# Reading an antibody interface with the toxin HicA

The starting design is an antibody Fv, modelled with its loops spread across the N-terminal stretch and neighbouring helices of the toxin HicA.

Target sequence: MSRKPPVLKARELMAVLNKLGFRAIRQKGSHVFFQHGDGRSTLVPVHGGEDIGRGLLRQILREIQISPEDFTDLL

Starting design: VH: EVQLVQSGAEVKKPGESLKISCKGSGYNFTRNLIGWVRQMPGKGLEWMGIIYPYDSDTRYSPSFQGQVTISADKSITTAYLQWSSLKASDTAMYYCARWNVITGYDYWGQGTLVTVSS VL: DIVMTQTPLSSPVTLGQPASISCRSSQSLLDLLGNNYLSWLQQRPGQPPRLLIYDASTRASGVPDRFSGSGAGTDFTLKISRVEAEDVGVYYCMQDDIYPFTFGGGTKVEIK

Structure prediction before any mutation:
């Protein structure tokens, strides 16, 4: 069976968001809402230690307008 | 700046063992994967396998499973490719490359030429 | 395993003229969110490979805008709008959707 490469845990993504100036504002069930002082925002699913899928990670970076290079530099 | 520095060229005889290295610097070594790629003389690129240094999870191409060992030492930010018994057909250039979860293979080592002959 | 098929094998081109390289995958590289797990690499003579394009069409940092990627799913194209002397080399497409990762056979771009 083919296997996909792993990506980040939700905690790792949230740590980078904090470094970028995003703050957790609220949580609704399994999702945490992050917002930057400039108005950018996104939702991060927080499943019990599960990976953030590669496609979802790319979608989040597009929503908050962060280049992959800038994100990677903060890991 | 991200750098991957590989160990120097090797000239070996069939049946000898070999371990070559790839030292990463300028980035978070444990959060990025390291892949190994073979290029035989005058040929294309062949994916050999990849390791996640965080937990040592290692995956091999079916063509290389059981033929080589991929490993990493987090404490010195170094990945390794190892043969227990070289064959003449192992003569090739070997590259390590960092696999980034978003951009793929974004930084490559300079290559290690391995020559295996009697 | 995903088979990657590149054409042509060799692309001789006049300086300043365009070049176009095709890559076809044996299964779709497109996910439900619109991402394509397809990269283009450049290997200049005597050098390691270098990332040019990821996600089918996104240029890597420092890559000139004369390089562009297009396509989705199973059919992908790399274009060089005006070939320069430093563009001589072998170009590879590569999928990193599922293990084992696989490369196309390569396309040699050379000046005629």
């Amino acid at each position: 069976m083919s296997r996909k490469p792993p990506v980040l845990k939700a905690r790792e993504l949230m740590a980078v968001l904090n470094k970028l100036g995003f703050r957790a504002i609220r949580q609704k069930g399994s999702h945490v809402f992050f917002q930057h002082g400039d108005g950018r925002s996104t939702l991060v699913p927080v499943h019990g230690g599960e990976d953030i899928g590669r496609g979802l990670l790319r979608q989040i970076l597009r929503e908050i307008q962060i280049s992959p290079e800038d994100f990677t530099d903060l890991l | 700046e991200v750098q991957l520095v590989q160990s120097g060229a090797e000239v070996k005889k069939p049946g000898e063992s070999l371990k070559i290295s790839c030292k990463g610097s300028g980035y978070n070594f444990t959060r990025n994967l390291i892949g190994w790629v073979r290029q035989m003389p005058g040929k294309g690129l062949e994916w050999m396998g990849i390791i996640y240094p965080y937990d040592s999870d290692t995956r091999y191409s079916p063509s290389f499973q059981g033929q080589v060992t991929i490993s990493a030492d987090k404490s010195i930010t170094t990945a390794y490719l190892q043969w227990s018994s070289l064959k003449a057909s192992d003569t090739a250039m070997y590259y390590c490359a960092r696999w980034n979860v978003i951009t793929g293979y974004d930084y490559w080592g300079q290559g290690t030429l391995v020559t295996v002959s009697s | 395993d995903i088979v990657m098929t590149q054409t042509p094998l060799s692309s001789p081109v006049t300086l300043g003229q365009p070049a176009s390289i095709s890559c076809r995958s044996s299964q779709s590289l497109l996910d439900l969110l619109g991402n394509n797990y397809l990269s283009w690499l450049q290997q200049r003579p005597g050098q390691p490979p270098r990332l040019l394009i990821y996600d089918a069409s996104t240029r890597a940092s420092g890559v000139p805008d004369r390089f562009s990627g297009s396509g989705a799913g199973t059919d992908f194209t790399l274009k060089i709008s005006r070939v320069e002397a430093e563009d001589v080399g072998v170009y590879y497409c590569m999928q990193d959707d599922i293990y084992p990762f696989t490369f196309g056979g390569g396309t040699k771009v050379e000046i005629k």

Every structure here, and every gain, loss or tie in binding, is a computational estimate rather than a measurement. Numbering runs sequentially along each chain.

The light chain's CDR-L3 lies along target R3, K4 and P5, while light-chain D97, D96 and D55 form salt bridges with target K4, R54 and R58, respectively. CDR-L1 rests on the helix carrying those arginines. From CDR-H3, heavy-chain W99 packs against target P5 and R54, and heavy-chain I102 reaches a hydrophobic patch between helices. In CDR-H1, heavy-chain R31 meets target E12.

## 1. Heavy-chain R31L

Heavy-chain R31 lies against target E12 and forms a salt bridge with it. The swap under evaluation is R31L, and the result is a looser predicted binder than the start. No reliable pose emerges, but leucine cannot pair with a carboxylate, which probably explains the loss.

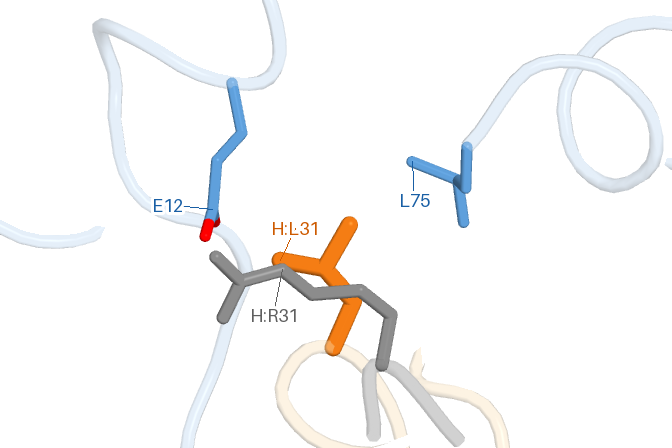
Heavy-chain R31L beside target E12 and L75, with the old side chain gray, the new one orange and target residues blue. Each close-up shows one of several predicted models, with close polar atoms joined by dashes; some don't hold up in repeat predictions, and the text doesn't count them.

## 2. Heavy-chain V101F / light-chain Y37D

The backbone of heavy-chain V101 hydrogen-bonds to target R54. Light-chain Y37 packs against target R54 and R58 and bonds to the backbone of G55. If we introduce V101F/Y37D, we see looser predicted binding. The pose is uncertain, and we cannot separate adding one ring from removing the other.

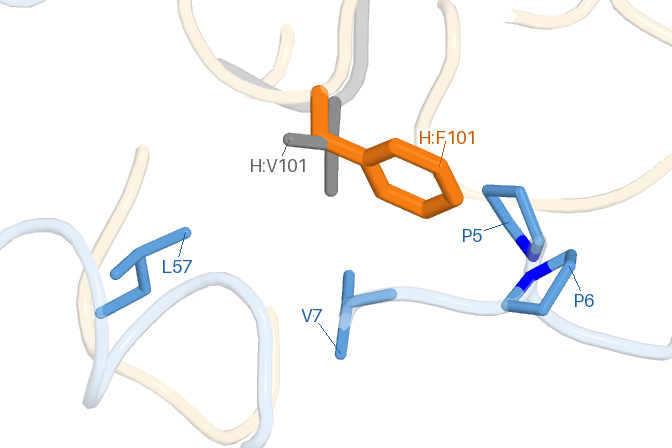
Heavy-chain V101F, laid onto the earlier pose, with target P5, P6, V7 and L57.

## 3. Light-chain Y99L

Light-chain Y99 runs along target R3, K4 and P5, bonding backbone to backbone with R3. With Y99L, the binder appears in the prediction to hold the target about as tightly, so the start remains the running best. Leucine keeps those contacts and adds a hydrogen bond to R3, suggesting that this grip needs no aromatic ring.

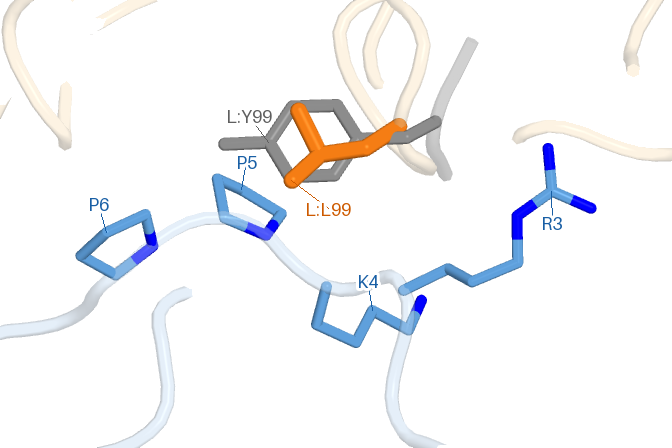
Light-chain Y99L with target R3, K4, P5 and P6.

## 4. Heavy-chain I102D / light-chain A60R

Heavy-chain I102 sits among target L57, L61, P68 and F71, while light-chain A60, in CDR-L2, grazes target E69. According to the prediction, I102D/A60R makes the binder worse at holding the target. There is no dependable pose. Burying a carboxylate among hydrocarbons is a plausible cost, though the arginine may contribute.

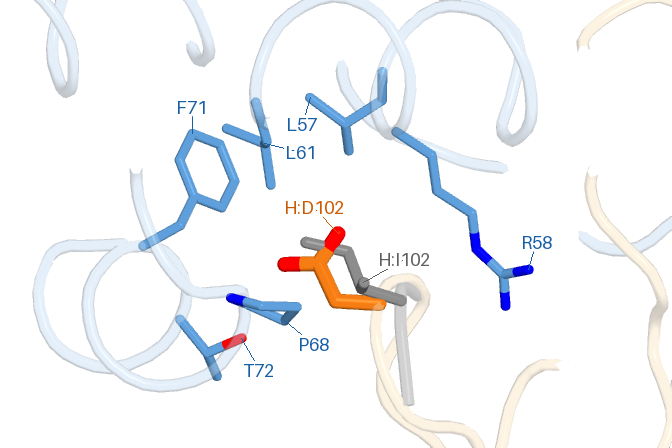
Heavy-chain I102D, laid onto the earlier pose, with target L57, L61, P68 and F71.

## 5. Heavy-chain R59G / light-chain F101W

Heavy-chain R59, in CDR-H2, only brushes target R3, and light-chain F101, in CDR-L3, rests on target P5. Here it is R59G/F101W being evaluated, and predicted binding is looser than for the running best. The complex cannot be placed with confidence. Tryptophan might crowd the proline, or glycine might loosen its own loop.

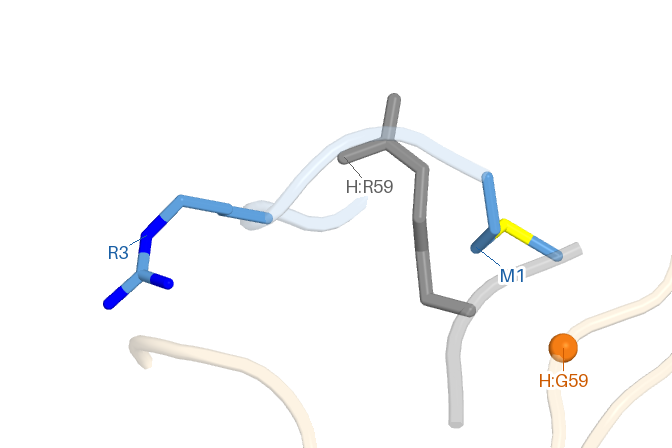
Heavy-chain R59G with target M1 and R3.

## 6. Light-chain D31G

Light-chain D31, in CDR-L1, makes only glancing contact with target G55. If we introduce D31G, we can expect looser binding. No firm pose results, and so small a contact does not explain the loss. The aspartate may help hold the loop in shape.

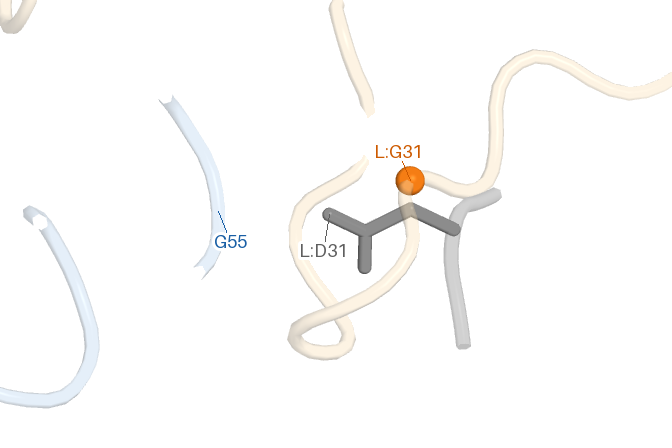
Light-chain D31G, laid onto the earlier pose, with target G55.

## 7. Heavy-chain R31L/I102N

Heavy-chain R31 pairs with target E12, and heavy-chain I102 occupies the hydrophobic patch. With R31L/I102N, the modelled binder appears to bind less tightly. Its placement is unresolved. R31L was already unfavorable alone, so we cannot assign a separate cost to asparagine, although an amide seems poorly matched to that patch.

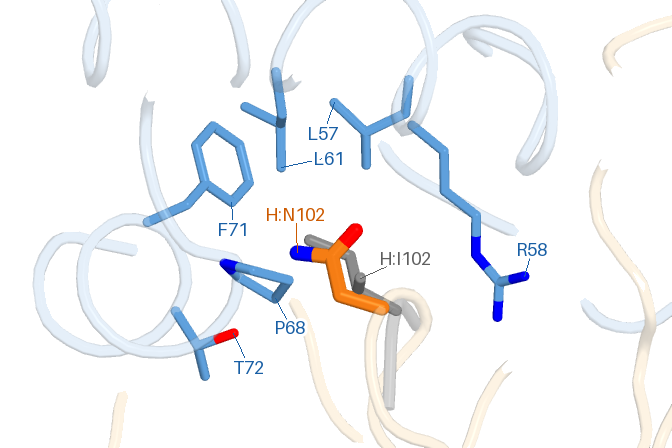
Heavy-chain I102N, laid onto the earlier pose, with target L57, L61, P68 and F71.

## 8. Heavy-chain I102L

Heavy-chain I102 touches target L57, L61, P68 and F71, and its backbone bonds to target R58. The prediction is that I102L makes the binder better at holding the target, and this variant becomes the running best.

Leucine keeps the same hydrophobic partners without the backbone bond. Heavy-chain T103 now meets target P68, and light-chain Y54 hydrogen-bonds to target E69, while light-chain Y37 leaves target R58. Moving the side chain's branch outward probably lets the loop settle more comfortably.

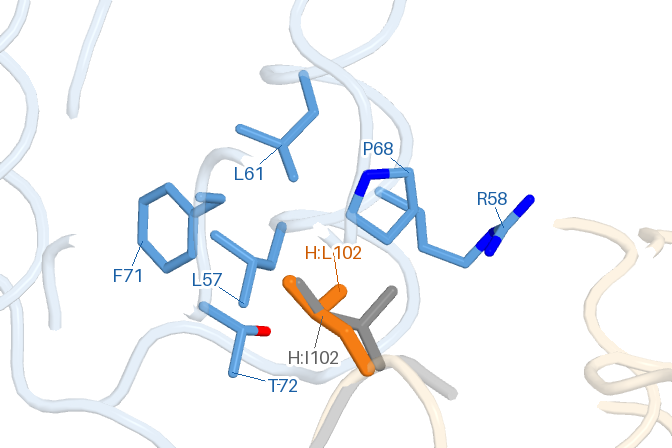
Heavy-chain I102L with target L57, R58, L61, P68 and F71.

## 9. Heavy-chain R31N

In the running best, heavy-chain R31 bridges to target E12 and leans on target L75. The swap being judged is R31N, and it gives a far looser predicted binder. Asparagine retains the L75 contact but loses the salt bridge. Since both leucine and a neutral amide fall short, the long, charged side chain is probably what counts.

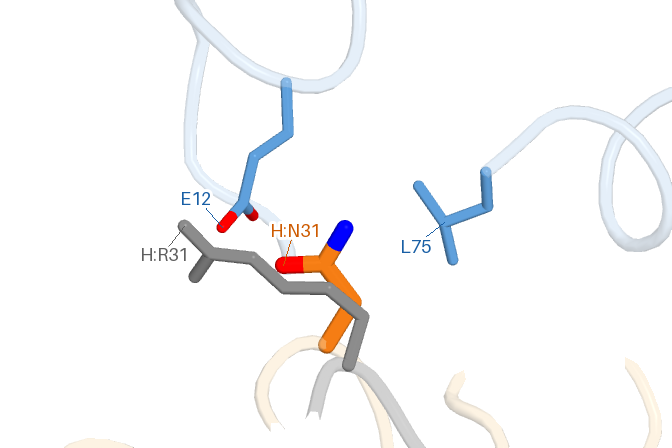
Heavy-chain R31N with target E12 and L75.

## 10. Light-chain Y37N

Light-chain Y37, in CDR-L1, now packs against just target R54. If we introduce Y37N, we see much looser computed binding. There is no trustworthy pose to inspect, but an aromatic face is a good partner for arginine, and the short amide likely cannot replace it.

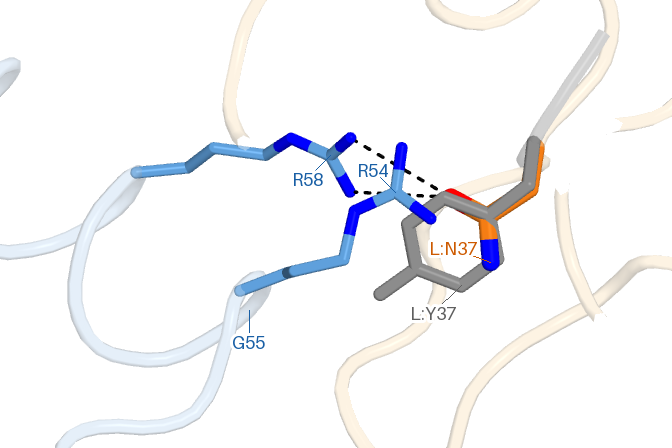
Light-chain Y37N with target R54, G55 and R58.

## 11. Heavy-chain L102F / light-chain L33Y

Heavy-chain L102 fills the hydrophobic patch, and light-chain L33, in CDR-L1, covers target G55 and L56. With L102F/L33Y, the binder appears in the model to bind more tightly, and both swaps enter the running best.

The phenylalanine packs against target L57, R58, L61 and P68 and restores the backbone bond to R58. The tyrosine keeps G55 and L56 and extends to target Q59. Broader coverage of this helix may outweigh the contacts lost at target T72 and L75, but neither swap can take sole credit.

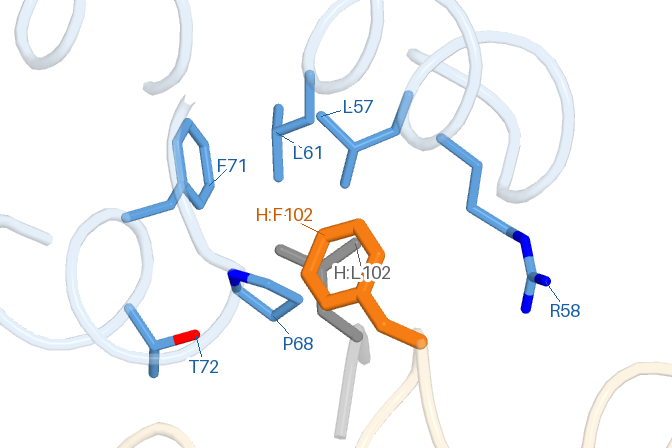
Heavy-chain L102F with target L57, R58, L61, P68 and F71.

## 12. Light-chain Y33R

Light-chain Y33 lies over target G55, L56 and Q59. According to the prediction, Y33R leaves the binder worse at holding the target. Arginine still touches G55 and L56 and hydrogen-bonds to Q59. That bond presumably does not repay losing a flat ring and bringing positive charge to an arginine-rich helix.

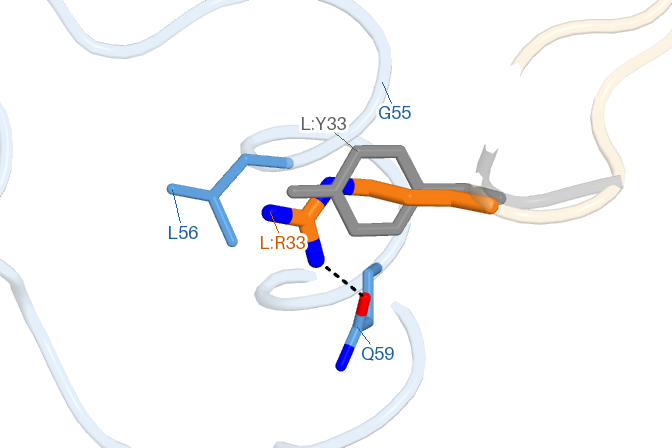
Light-chain Y33R with target G55, L56 and Q59.

## 13. Heavy-chain N32T/R59S

Heavy-chain N32, in CDR-H1, skims target T72, while heavy-chain R59 now packs against target M1 and bonds to the backbone of S2. It is N32T/R59S that we evaluate, and the result is predicted to bind more loosely than the running best.

Threonine makes no lasting contact, and serine hydrogen-bonds to target R3. That arginine loses its salt bridge with light-chain D1, its packing with light-chain I98 and a bond to light-chain Y99. A disturbed hold on the target's N-terminus is a reasonable reading, though the swaps are not separated.

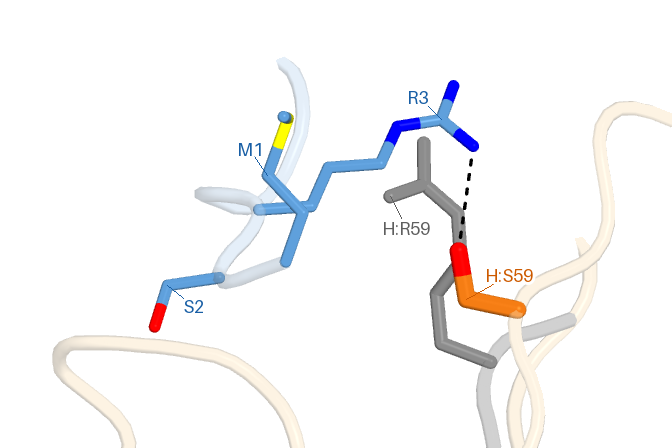
Heavy-chain R59S with target M1, S2 and R3.

## 14. Heavy-chain R31D/W99Y

Heavy-chain R31 contacts target E12 and L75, and heavy-chain W99 lies against target P5 and R54. Introduce R31D/W99Y, and predicted binding becomes far looser.

Aspartate keeps L75 but cannot bridge to E12. Tyrosine keeps P5 and trades packing on R54 for a hydrogen bond. The salt bridges from light-chain D1 and D55 to target R3 and R58 also disappear. Charge reversal is a likely cause, given the other swaps at heavy-chain 31, while the tyrosine's share is unknown.

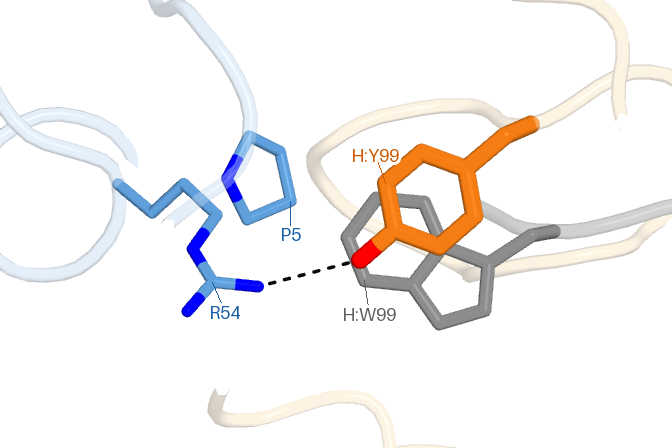
Heavy-chain W99Y with target P5 and R54.

## 15. Light-chain Y37D/Y99W

Light-chain Y37 supports target R54 and R58, and light-chain Y99 follows target R3 through P5. With Y37D/Y99W, the computed binder appears to bind far less tightly. It has no well-defined pose. Every variant that removes the ring at light-chain 37 has fared worse, which points to Y37D without clearing the bulkier tryptophan.

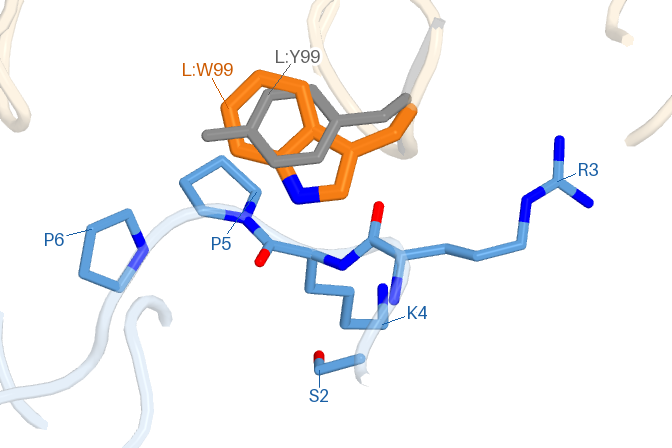
Light-chain Y99W, laid onto the earlier pose, with target S2 through P6.

## 16. Heavy-chain N28G / light-chain Y33W

Heavy-chain N28, in CDR-H1, hydrogen-bonds to the backbone of target T72, and light-chain Y33 spans target G55, L56 and Q59. The prediction has N28G/Y33W making the binder much worse at holding the target. Glycine loses the bond and scarcely reaches target L75, while tryptophan keeps G55 and L56 but misses Q59. Either change could be responsible.

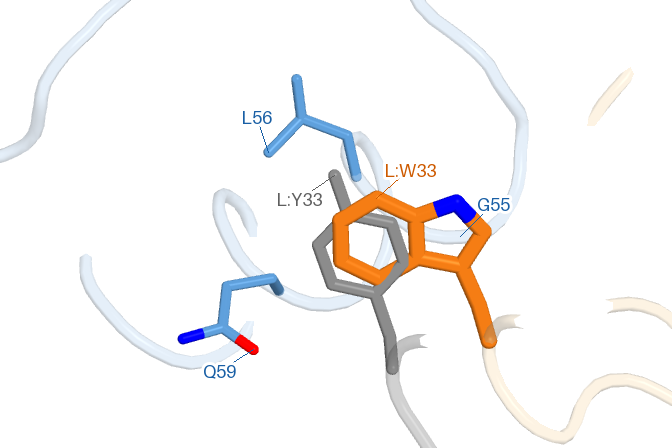
Light-chain Y33W with target G55, L56 and Q59.

## 17. Light-chain Y33F

Light-chain Y33 presents a hydroxyl-tipped ring to target G55, L56 and Q59. The swap in question, Y33F, removes only the hydroxyl, and the result is a far looser predicted binder. Phenylalanine touches the same residues, so the contacts do not explain the drop. Perhaps a polar tip suits the partly exposed surface near target Q59.

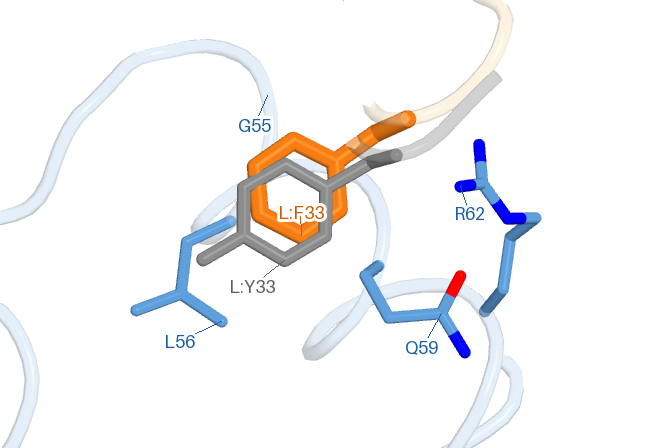
Light-chain Y33F with target G55, L56, Q59 and R62.

## 18. Heavy-chain V101F / light-chain N35I

Heavy-chain V101 touches target R54 and bonds through its backbone to R54 and R58. Light-chain N35, in CDR-L1, both packs against and hydrogen-bonds to target R58. If we introduce V101F/N35I, we see tighter predicted binding, and both swaps are carried forward.

Phenylalanine leaves R54 for target P6 and L8, keeping the backbone bond to R58. Isoleucine lies along R58 without a hydrogen bond. Added hydrophobic burial may outweigh the lost bonds and a new like-charge approach between heavy-chain D106 and target E69. Neither swap is isolated, but the loss in variant 2 now looks more likely to come from light-chain Y37D.

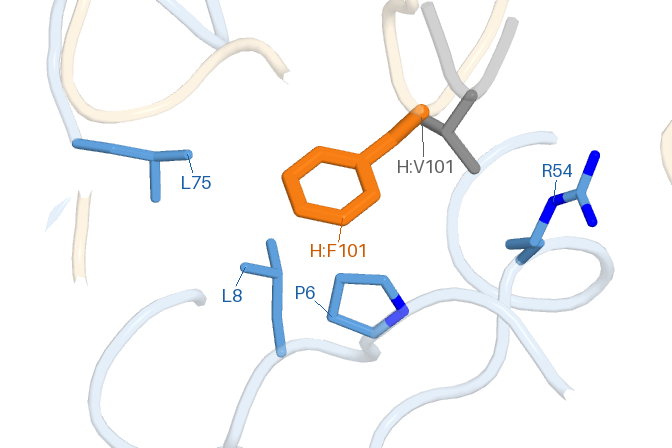
Heavy-chain V101F with target P6, L8, R54 and L75.

## The resulting design and what HicA asks of a binder

The overall best carries heavy-chain V101F/I102F and light-chain L33Y/N35I. It is predicted to bind far better than the start, with a confidently modelled interface.

Final design: VH: EVQLVQSGAEVKKPGESLKISCKGSGYNFTRNLIGWVRQMPGKGLEWMGIIYPYDSDTRYSPSFQGQVTISADKSITTAYLQWSSLKASDTAMYYCARWNFFTGYDYWGQGTLVTVSS VL: DIVMTQTPLSSPVTLGQPASISCRSSQSLLDLYGINYLSWLQQRPGQPPRLLIYDASTRASGVPDRFSGSGAGTDFTLKISRVEAEDVGVYYCMQDDIYPFTFGGGTKVEIK

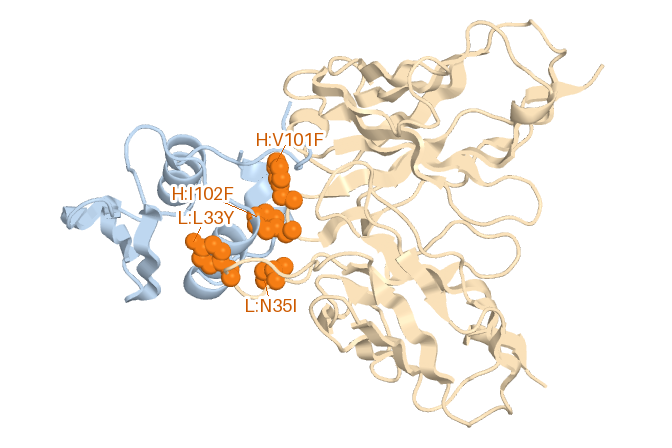
The whole final complex, with the target pale blue, the binder pale orange and side chains that differ from the start as orange spheres.

The predictions favor a hydrophobic CDR-H3 tip. Heavy-chain 102 meets target L57, L61, P68 and F71, where leucine outranks isoleucine and phenylalanine features in the best design. That design also places heavy-chain F101 on target P6 and L8, and light-chain I35 along target R58, although each of these three residues arrived in a paired swap.

Along the target helix from R54 to Q59, the predictions favor tyrosine at light-chain 33 and 37, with the hydroxyl mattering at 33. They also favor complementary charge, most clearly heavy-chain R31 opposite target E12. The light-chain aspartates facing target R3, K4, R54 and R58 fit that picture but were never varied. Along the target's N-terminal stretch, light-chain 99 makes a backbone pairing and accepts tyrosine or leucine.

The changes to avoid, on these predictions, are removing the positive charge at heavy-chain 31, putting a small polar residue at light-chain 37, replacing the tyrosine at light-chain 33 and introducing glycine at light-chain 31. Polar residues at heavy-chain 102 and short ones at heavy-chain 59 also look unfavorable, though that evidence comes only from paired swaps.